Mutations in a minibinder against Shimazuella group 1 truncated hemoglobin

Target sequence: MPTQTLFHELGGKETIALVVDNFYVKMLADEELKHFFDFTDMKKQKAHLTSFVSFAIGSQEAYKGKSMKDAHAHLQIKPVHFQKTAGHLIATLQELNVPQDKIDTIISKIAPLQDDIVTVKN

Starting binder: SQEEKILIAIAKYILAYTAFIMRNYLFIKQIDLSNPEDRKKLKDFQEDFEEEEEKLFEEVKKDLSQ

Folding the sequences together gives this model.
Amino acid sequence: MPTQTLFHELGGKETIALVVDNFYVKMLADEELKHFFDFTDMKKQKAHLTSFVSFAIGSQEAYKGKSMKDAHAHLQIKPVHFQKTAGHLIATLQELNVPQDKIDTIISKIAPLQDDIVTVKN
Amino acid sequence: SQEEKILIAIAKYILAYTAFIMRNYLFIKQIDLSNPEDRKKLKDFQEDFEEEEEKLFEEVKKDLSQ
Repeated sequence: MPTQTLFHELGGKETIALVVDNFYVKMLADEELKHFFDFTDMKKQKAHLTSFVSFAIGSQEAYKGKSMKDAHAHLQIKPVHFQKTAGHLIATLQELNVPQDKIDTIISKIAPLQDDIVTVKN
Repeated sequence: SQEEKILIAIAKYILAYTAFIMRNYLFIKQIDLSNPEDRKKLKDFQEDFEEEEEKLFEEVKKDLSQ
């Protein structure tokens, strides 16, 4: 029952915030990843991400972003950085008692994102 | 199921956003603020971030609505 209860609550903003908080604890504890956040206000970032995800999942209105413009400078994230980041997210969901069959589905759906996120080059 | 779609959306958003923050770090390390061309690059990069955020938002909305 605890696993199903948490799973049913994953769409709530409080639950999303818990996922985000625990995820970034792991990211900031990782010696190979923590430096990526040297220029980031982590309180603001976690609050923004929590709100953004909550809005996208629960919102009936379109997200109001800034105007779209051409963007030409894309920087490389190494595959190992993506893999470690995904690993920390999966570990977070496991600690929050997400059932393993859902974890497996998540892994299959996020693996293709590596090509989109890391595609800039070597 | 709707719960599964929500979980996938959470995972996708968190990953894409975090990767973008990591790209931001790599970009900012290269910027010399005393250089006007680099100040323009910083502005363009911020707009690129907004563009990627909007794409991710629309992708999640499609996934949830089918």

The site on this hemoglobin was largely helical and nonpolar. The binder's first helix ran from target Lys102 and Ile106, past Phe23 and Leu89, to Phe36, Phe39 and Leu75. Its second helix lay against target Phe52, Ala56 and a loop containing Met68. All structures and binding effects were computed, not measured, and may be mistaken. Each design was compared with the best so far, called the baseline. Mutated residues are the binder's, and their contact partners are the target's.

Design 1 was A16Y+Y17N+K61Q. Ala16 had grazed target Ile117, Tyr17 had contacted Gln45, His48, Leu49 and Phe52, and Lys61 had brushed Ala56. Per the model, the combination probably raised affinity, and it became the baseline. Tyr16 packed against Leu113 and Ile117 and hydrogen-bonded to Asp116, while Asn17 bonded to Gln45 and Gln61 to the Ala56 backbone. These polar pairings may have helped, although their effects were not separated.

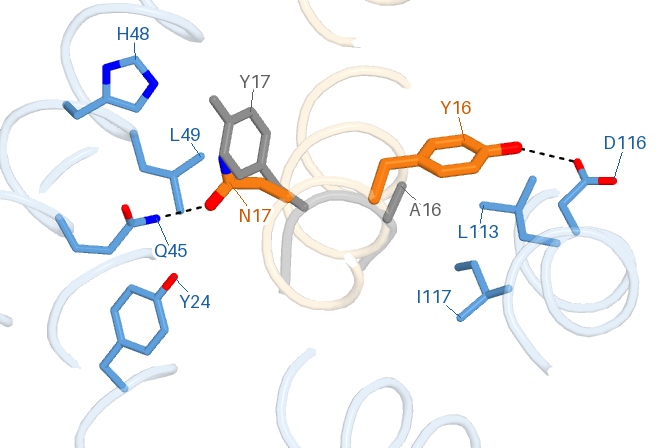
Y17N and A16Y near target Gln45, His48 and Asp116, with old side chains gray, new ones orange and target residues blue. Here and below, any dashes link polar atoms that lie close in one sampled model; some don't hold up in repeat predictions, and the text doesn't count them.

Design 2, Y16L+Q61Y, replaced the residues bonded to target Asp116 and Ala56. Its predicted effect was to reduce binding. Leu16 kept the nonpolar contacts without the hydrogen bond, and Tyr61 found no stable partner. Losing either bond could have contributed.

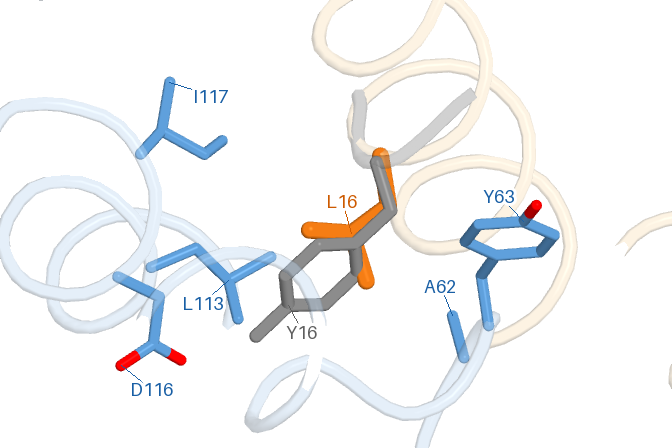
Y16L with target Leu113, Asp116 and Ile117.

Design 3 was L15S+F27H+F45L. Leu15 had sat among target Thr85, Ala86, Leu89 and Ile110, Phe27 against Leu75, and Phe45 against His72 and Leu75. The computed verdict was neutral. Ser15 only skimmed its pocket and Leu45 lost contact, but His27 bonded to the backbone of His74 and Leu75, perhaps compensating.

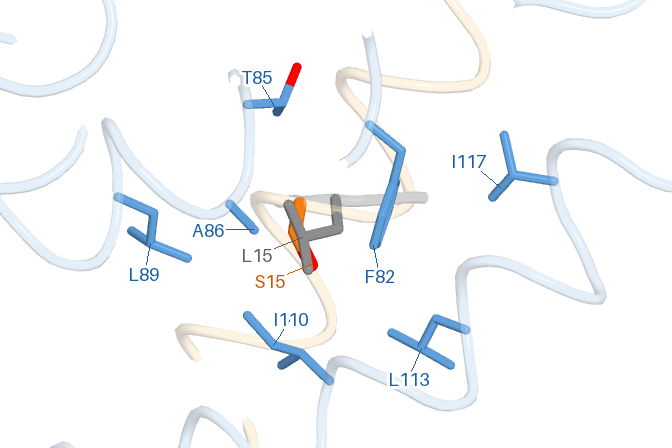
L15S with target Thr85, Ala86, Leu89 and Ile110.

Design 4 was E3M+E53K. Glu3 had lain near the like charge of target Glu9, and Glu53 had bonded to His48 and touched Phe52. So edited, the binder was expected to bind about as strongly. Met3 reached Phe7, while Lys53 only grazed Phe52, so relief of repulsion may have offset a lost bond.

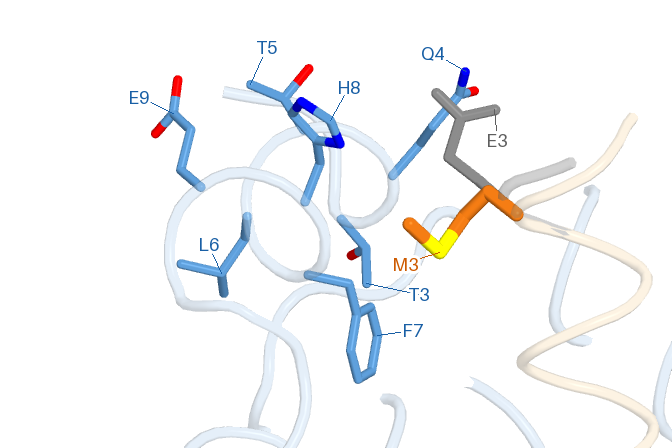
E3M with target Phe7 and Glu9.

Design 5 was Y13W+F57Y. Tyr13 had rested on target Phe52 and Val53, and Phe57 on Phe52, Phe55 and Ala56. In a word, the prediction was neutral. Trp13 added Ala56, and Tyr57 traded the phenylalanines for hydrogen bonds to Ser59 and the Glu61 backbone, apparently an even exchange.

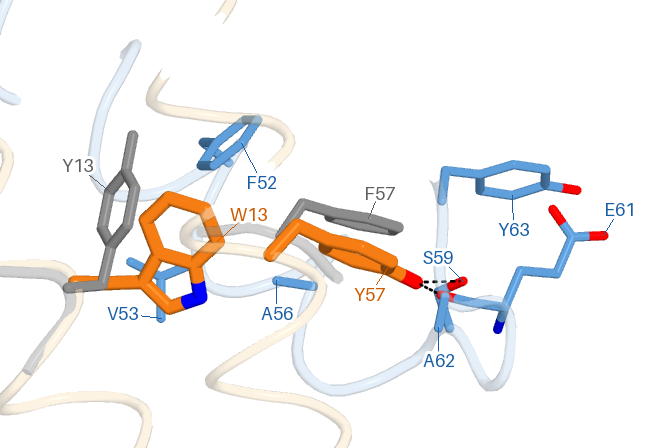
F57Y and Y13W with target Phe52, Val53, Ser59 and Glu61.

Design 6 was K29L+D48N. Lys29 had leaned on target Phe39, and Asp48 had bonded to His72. Modelled binding came out about equal to the baseline. Both replacements kept these contacts, suggesting that neither depended on charge.

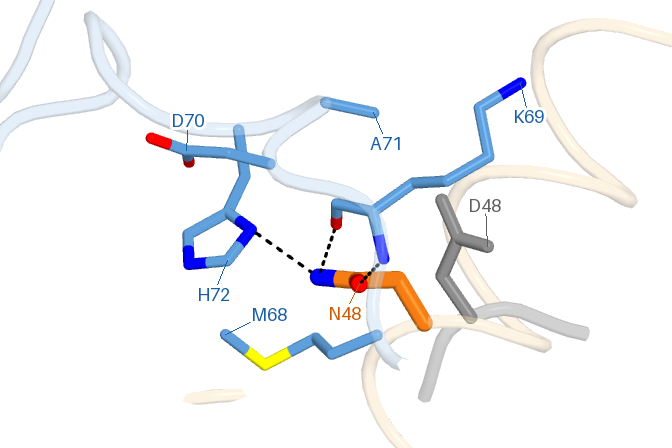
D48N with target His72.

Design 7 was I8K+E51S. Ile8 had contacted target Ile106 and Lys109, and Glu51 had contacted Lys66 and Met68. According to the model, affinity probably did not change. Lys8 exchanged Ile106 for Thr105, and Ser51 bonded to the Lys66 backbone, so contacts seemed merely redistributed.

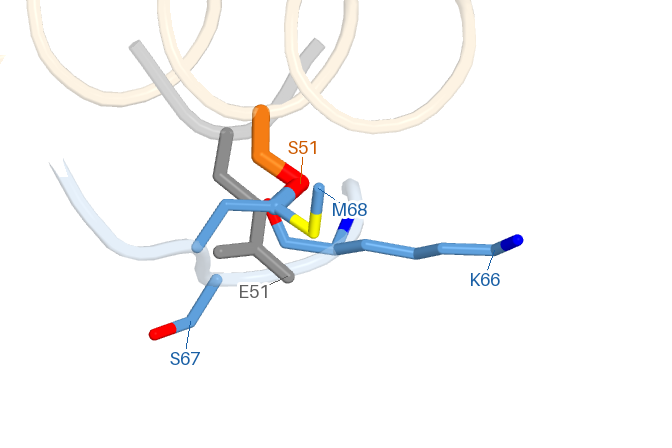
E51S with target Lys66, Ser67 and Met68.

Design 8, L15F+F27W, enlarged the residues facing the target's Thr85–Ile110 pocket and Leu75. What the pair did, in the prediction, was weaken binding. Phe15 gained Phe82 and Leu113 but lost Leu89, and Trp27 left Leu75 for Ala73. Since smaller residues had been tolerated at both positions, excess bulk was a plausible cause.

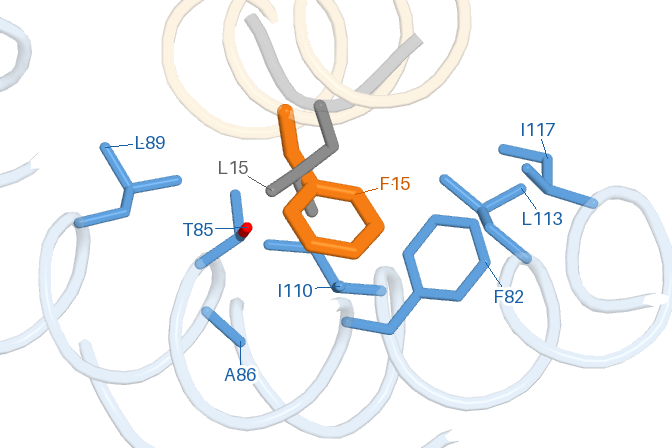
L15F with target Phe82, Leu89, Ile110 and Leu113.

Design 9 was I10F+A11Y. Ile10 had packed against target Val53 and Ile57, while Ala11 had scarcely reached Leu89, Ile106 and Ile110. The change was predicted to be neutral for binding. Phe10 lost Ile57 but gained Ile16 and Val19, and Tyr11 engaged all of alanine's neighbors plus Leu93. The contacts did not explain why fuller packing brought no gain.

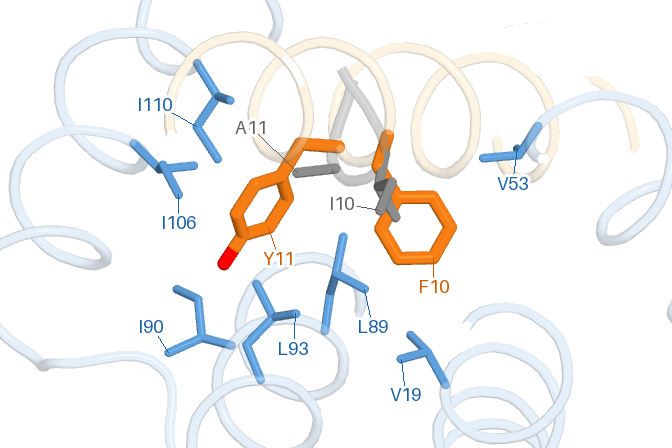
I10F and A11Y with target Val19, Val53, Leu89 and Leu93.

Design 10 was Y16A+E54A+F57A. Tyr16 had contacted target Leu113, Asp116 and Ile117, Glu54 had brushed Gly65, and Phe57 had covered Phe52, Phe55 and Ala56. This binder was expected to hold the target about as well. Ala16 lost contact, Ala54 met Tyr63, and Ala57 retained Ala56. Either Tyr16 mattered little, which would shift suspicion in design 2 toward Q61Y, or the other mutations masked its loss.

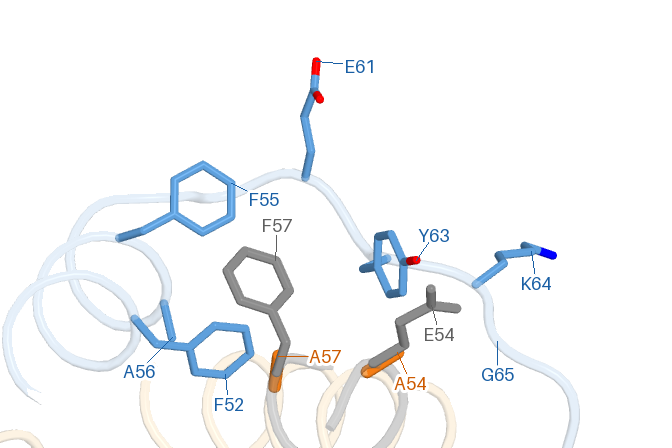
F57A and E54A with target Phe52, Ala56 and Tyr63.

Design 11 was F57W+V60I+L64M. Besides the Phe57 contacts, Val60 had grazed target Ala56 and Leu64 had rested on Ile57. The computed result was again neutral. Trp57 only brushed Phe55 and the others had no lasting partner, suggesting that this end of the second helix contributed little.

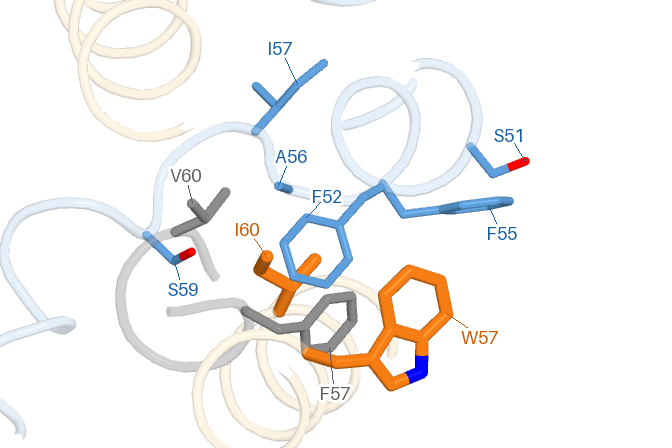
F57W and V60I near target Phe55 and Ala56, with the old binder laid onto the new pose.

Design 12 was Y13L+A19T. Tyr13 had lain on target Phe52 and Val53, and Ala19 on Ile117. Predicted binding came out stronger, making this the baseline. Leu13 added Ala56, Thr19 added Ile77, and binder Thr18 bonded to target Tyr24. Compact side chains may have suited these nonpolar surfaces, although the Ala56 and Tyr24 contacts had also appeared in design 5 without benefit.

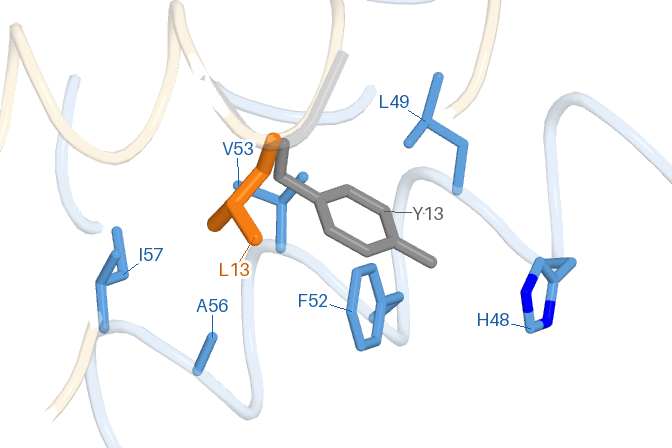
Y13L with target Phe52, Val53 and Ala56.

Design 13 was Y25K+Q30V+L56G. Tyr25 had packed against target His35, Phe36 and Phe39, Gln30 had skimmed Leu75, and Leu56 had touched Phe52. The model indicated a large drop in affinity. Lys25 bonded to the His35 backbone and kept the phenylalanines, while Val30 and Gly56 had no firm contacts. A charge on an aromatic patch, lost Phe52 packing or a helix loosened by glycine could each have been responsible.

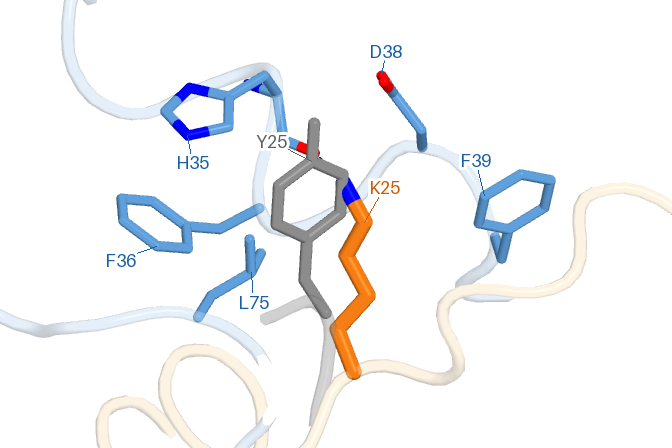
Y25K with target His35, Phe36 and Phe39.

Design 14 was E4I+E53Q. Glu4 had formed a salt bridge with target Lys102 but lay near Asp101, and Glu53 had bonded to His48 and Tyr63 and touched Phe52. The predicted effect was to boost binding, and the pair was carried forward. Ile4 packed against Lys102, Thr105 and Ile106, while Gln53 kept only Phe52. Nonpolar packing and reduced repulsion may have outweighed the lost polar interactions.

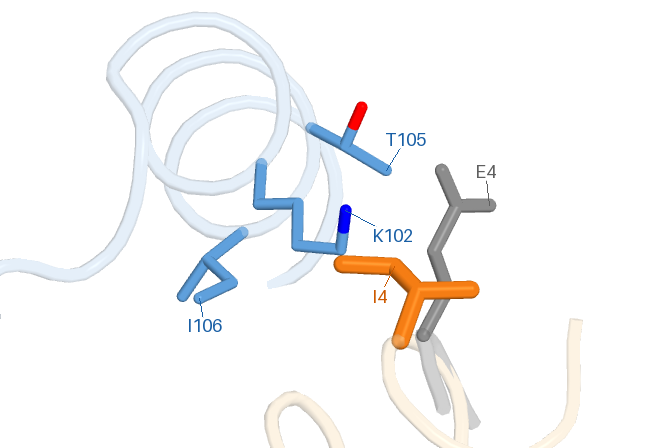
E4I with target Lys102, Thr105 and Ile106.

Design 15 was A11I+I28L. Ala11 had only loosely met target Leu89, Ile106 and Ile110, and Ile28 had rested on Phe39. The modelled verdict was neutral. Leu28 kept Phe39 and Ile11 filled the space toward Leu93, but nearby binder Leu7 and Ile8 lost contacts, possibly cancelling any gain.

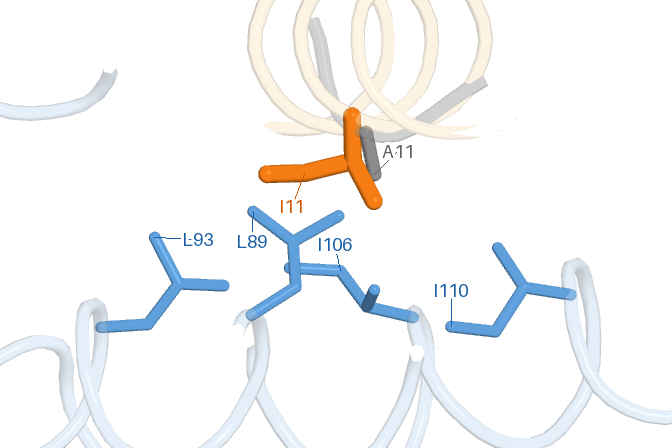
A11I with target Leu89, Leu93, Ile106 and Ile110.

Design 16 was D44E+E47N. Asp44 had just reached target His72, and Glu47 had just reached Lys69. With these mutations, the binder was expected to bind about as tightly. Glu44 remained marginal and Asn47 had no stable partner, consistent with peripheral positions.

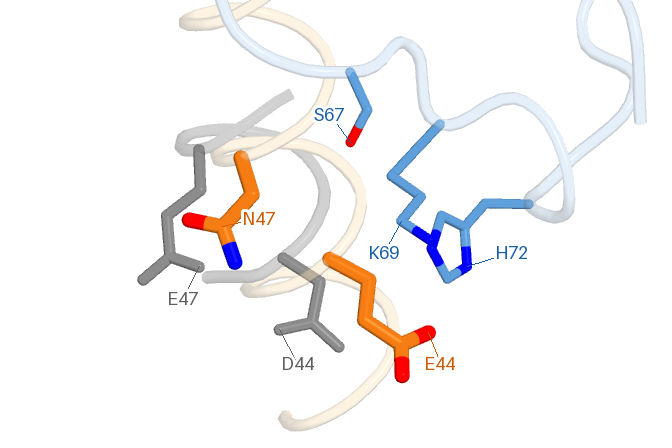
D44E and E47N with target Lys69 and His72.

Design 17 was I4S+E47Y+Q53V. Ile4 had covered target Lys102, Thr105 and Ile106, Glu47 had brushed Lys69, and Gln53 had touched Phe52. In a word, the prediction was worse. Tyr47 met Lys66 and Val53 kept Phe52, but Ser4 offered only a hydrogen bond to Lys102. Together with design 14, this hinted that position 4 benefited from nonpolar packing, though position 53 changed both times.

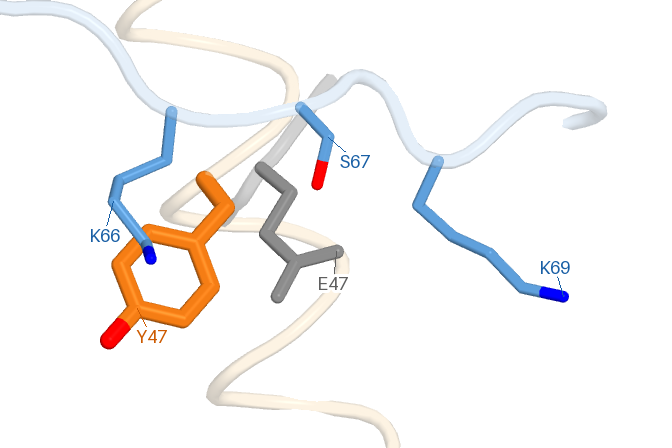
E47Y with target Lys66, Ser67 and Lys69.

Design 18 was K55R+F57A. Lys55 had lacked a stable partner, and Phe57 had lain on target Phe55 and Ala56. Computed binding came out stronger, and this became the baseline. Arg55 grazed Met68, Ala57 settled against Phe52, and binder Asn17 regained a bond to target Gln45 lost in design 14. A smaller residue may have let the helix seat better, but F57A had also been part of the neutral design 10, so the cause remained uncertain.

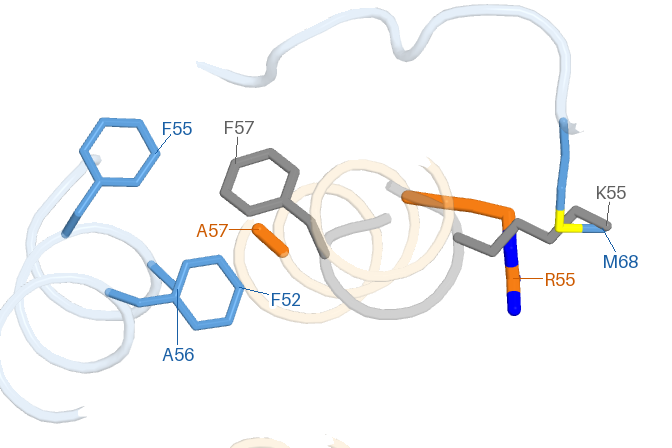
F57A and K55R with target Phe52, Phe55, Ala56 and Met68.

Design 19 was Q2L+L26N. Gln2 had made no lasting contact, whereas Leu26 had nestled among target Phe36, Leu75 and Ile77. Per the model, the pair probably lowered affinity. Leu2 remained unengaged and Asn26 kept only Leu75, so a polar amide in this hydrophobic patch was the likelier cause.

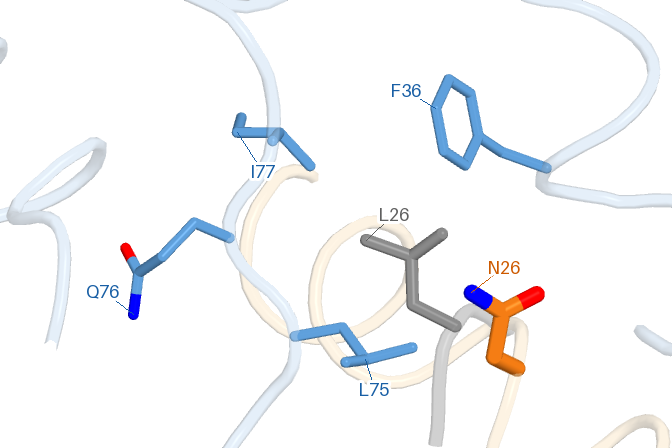
L26N with target Phe36, Leu75 and Ile77.

The best overall was design 18, which carried E4I+Y13L+A16Y+Y17N+A19T+E53Q+K55R+F57A+K61Q. It was predicted to bind far better than the starting binder, with a confidently modelled interface.

Final binder: SQEIKILIAIAKLILYNTTFIMRNYLFIKQIDLSNPEDRKKLKDFQEDFEEEQERLAEEVQKDLSQ

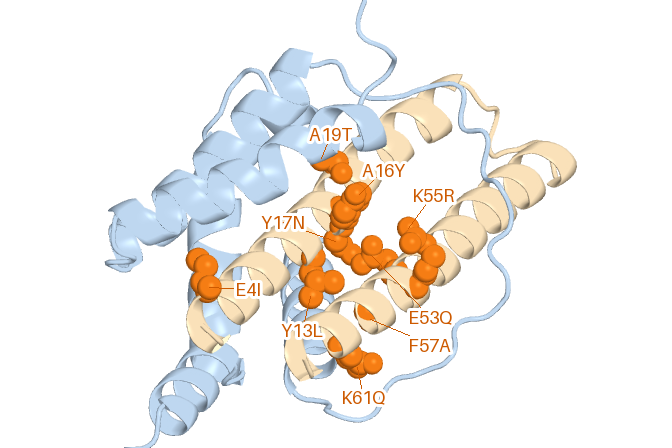
The final complex, with the target pale blue, the binder pale orange and side chains that differ from the start as orange spheres.

The predictions favored an interface carried by the binder's first helix, although every mutation was tested in combination. They favored aliphatic residues at positions 4, 13 and 26, facing target Ile106, Val53 and Phe36 respectively, and an aromatic residue at 25 against Phe36 and Phe39. Binder Ile14, Thr18, Ile21 and Met22 formed a central contact strip that was never varied. Polar groups fitted where they had partners, with binder Asn17 meeting target Gln45, Thr18 meeting Tyr24 and, less clearly needed, Tyr16 meeting Asp116. Threonine suited position 19, and alanine sufficed at 57 on the generally tolerant second helix. The predictions argued most strongly against the combination that put lysine at 25 and glycine at 56. They also disfavored designs with polar replacements at 4 or 26, larger rings at 15 and 27, or leucine at 16 with tyrosine at 61, while extra bulk at 10 and 11 offered no predicted gain.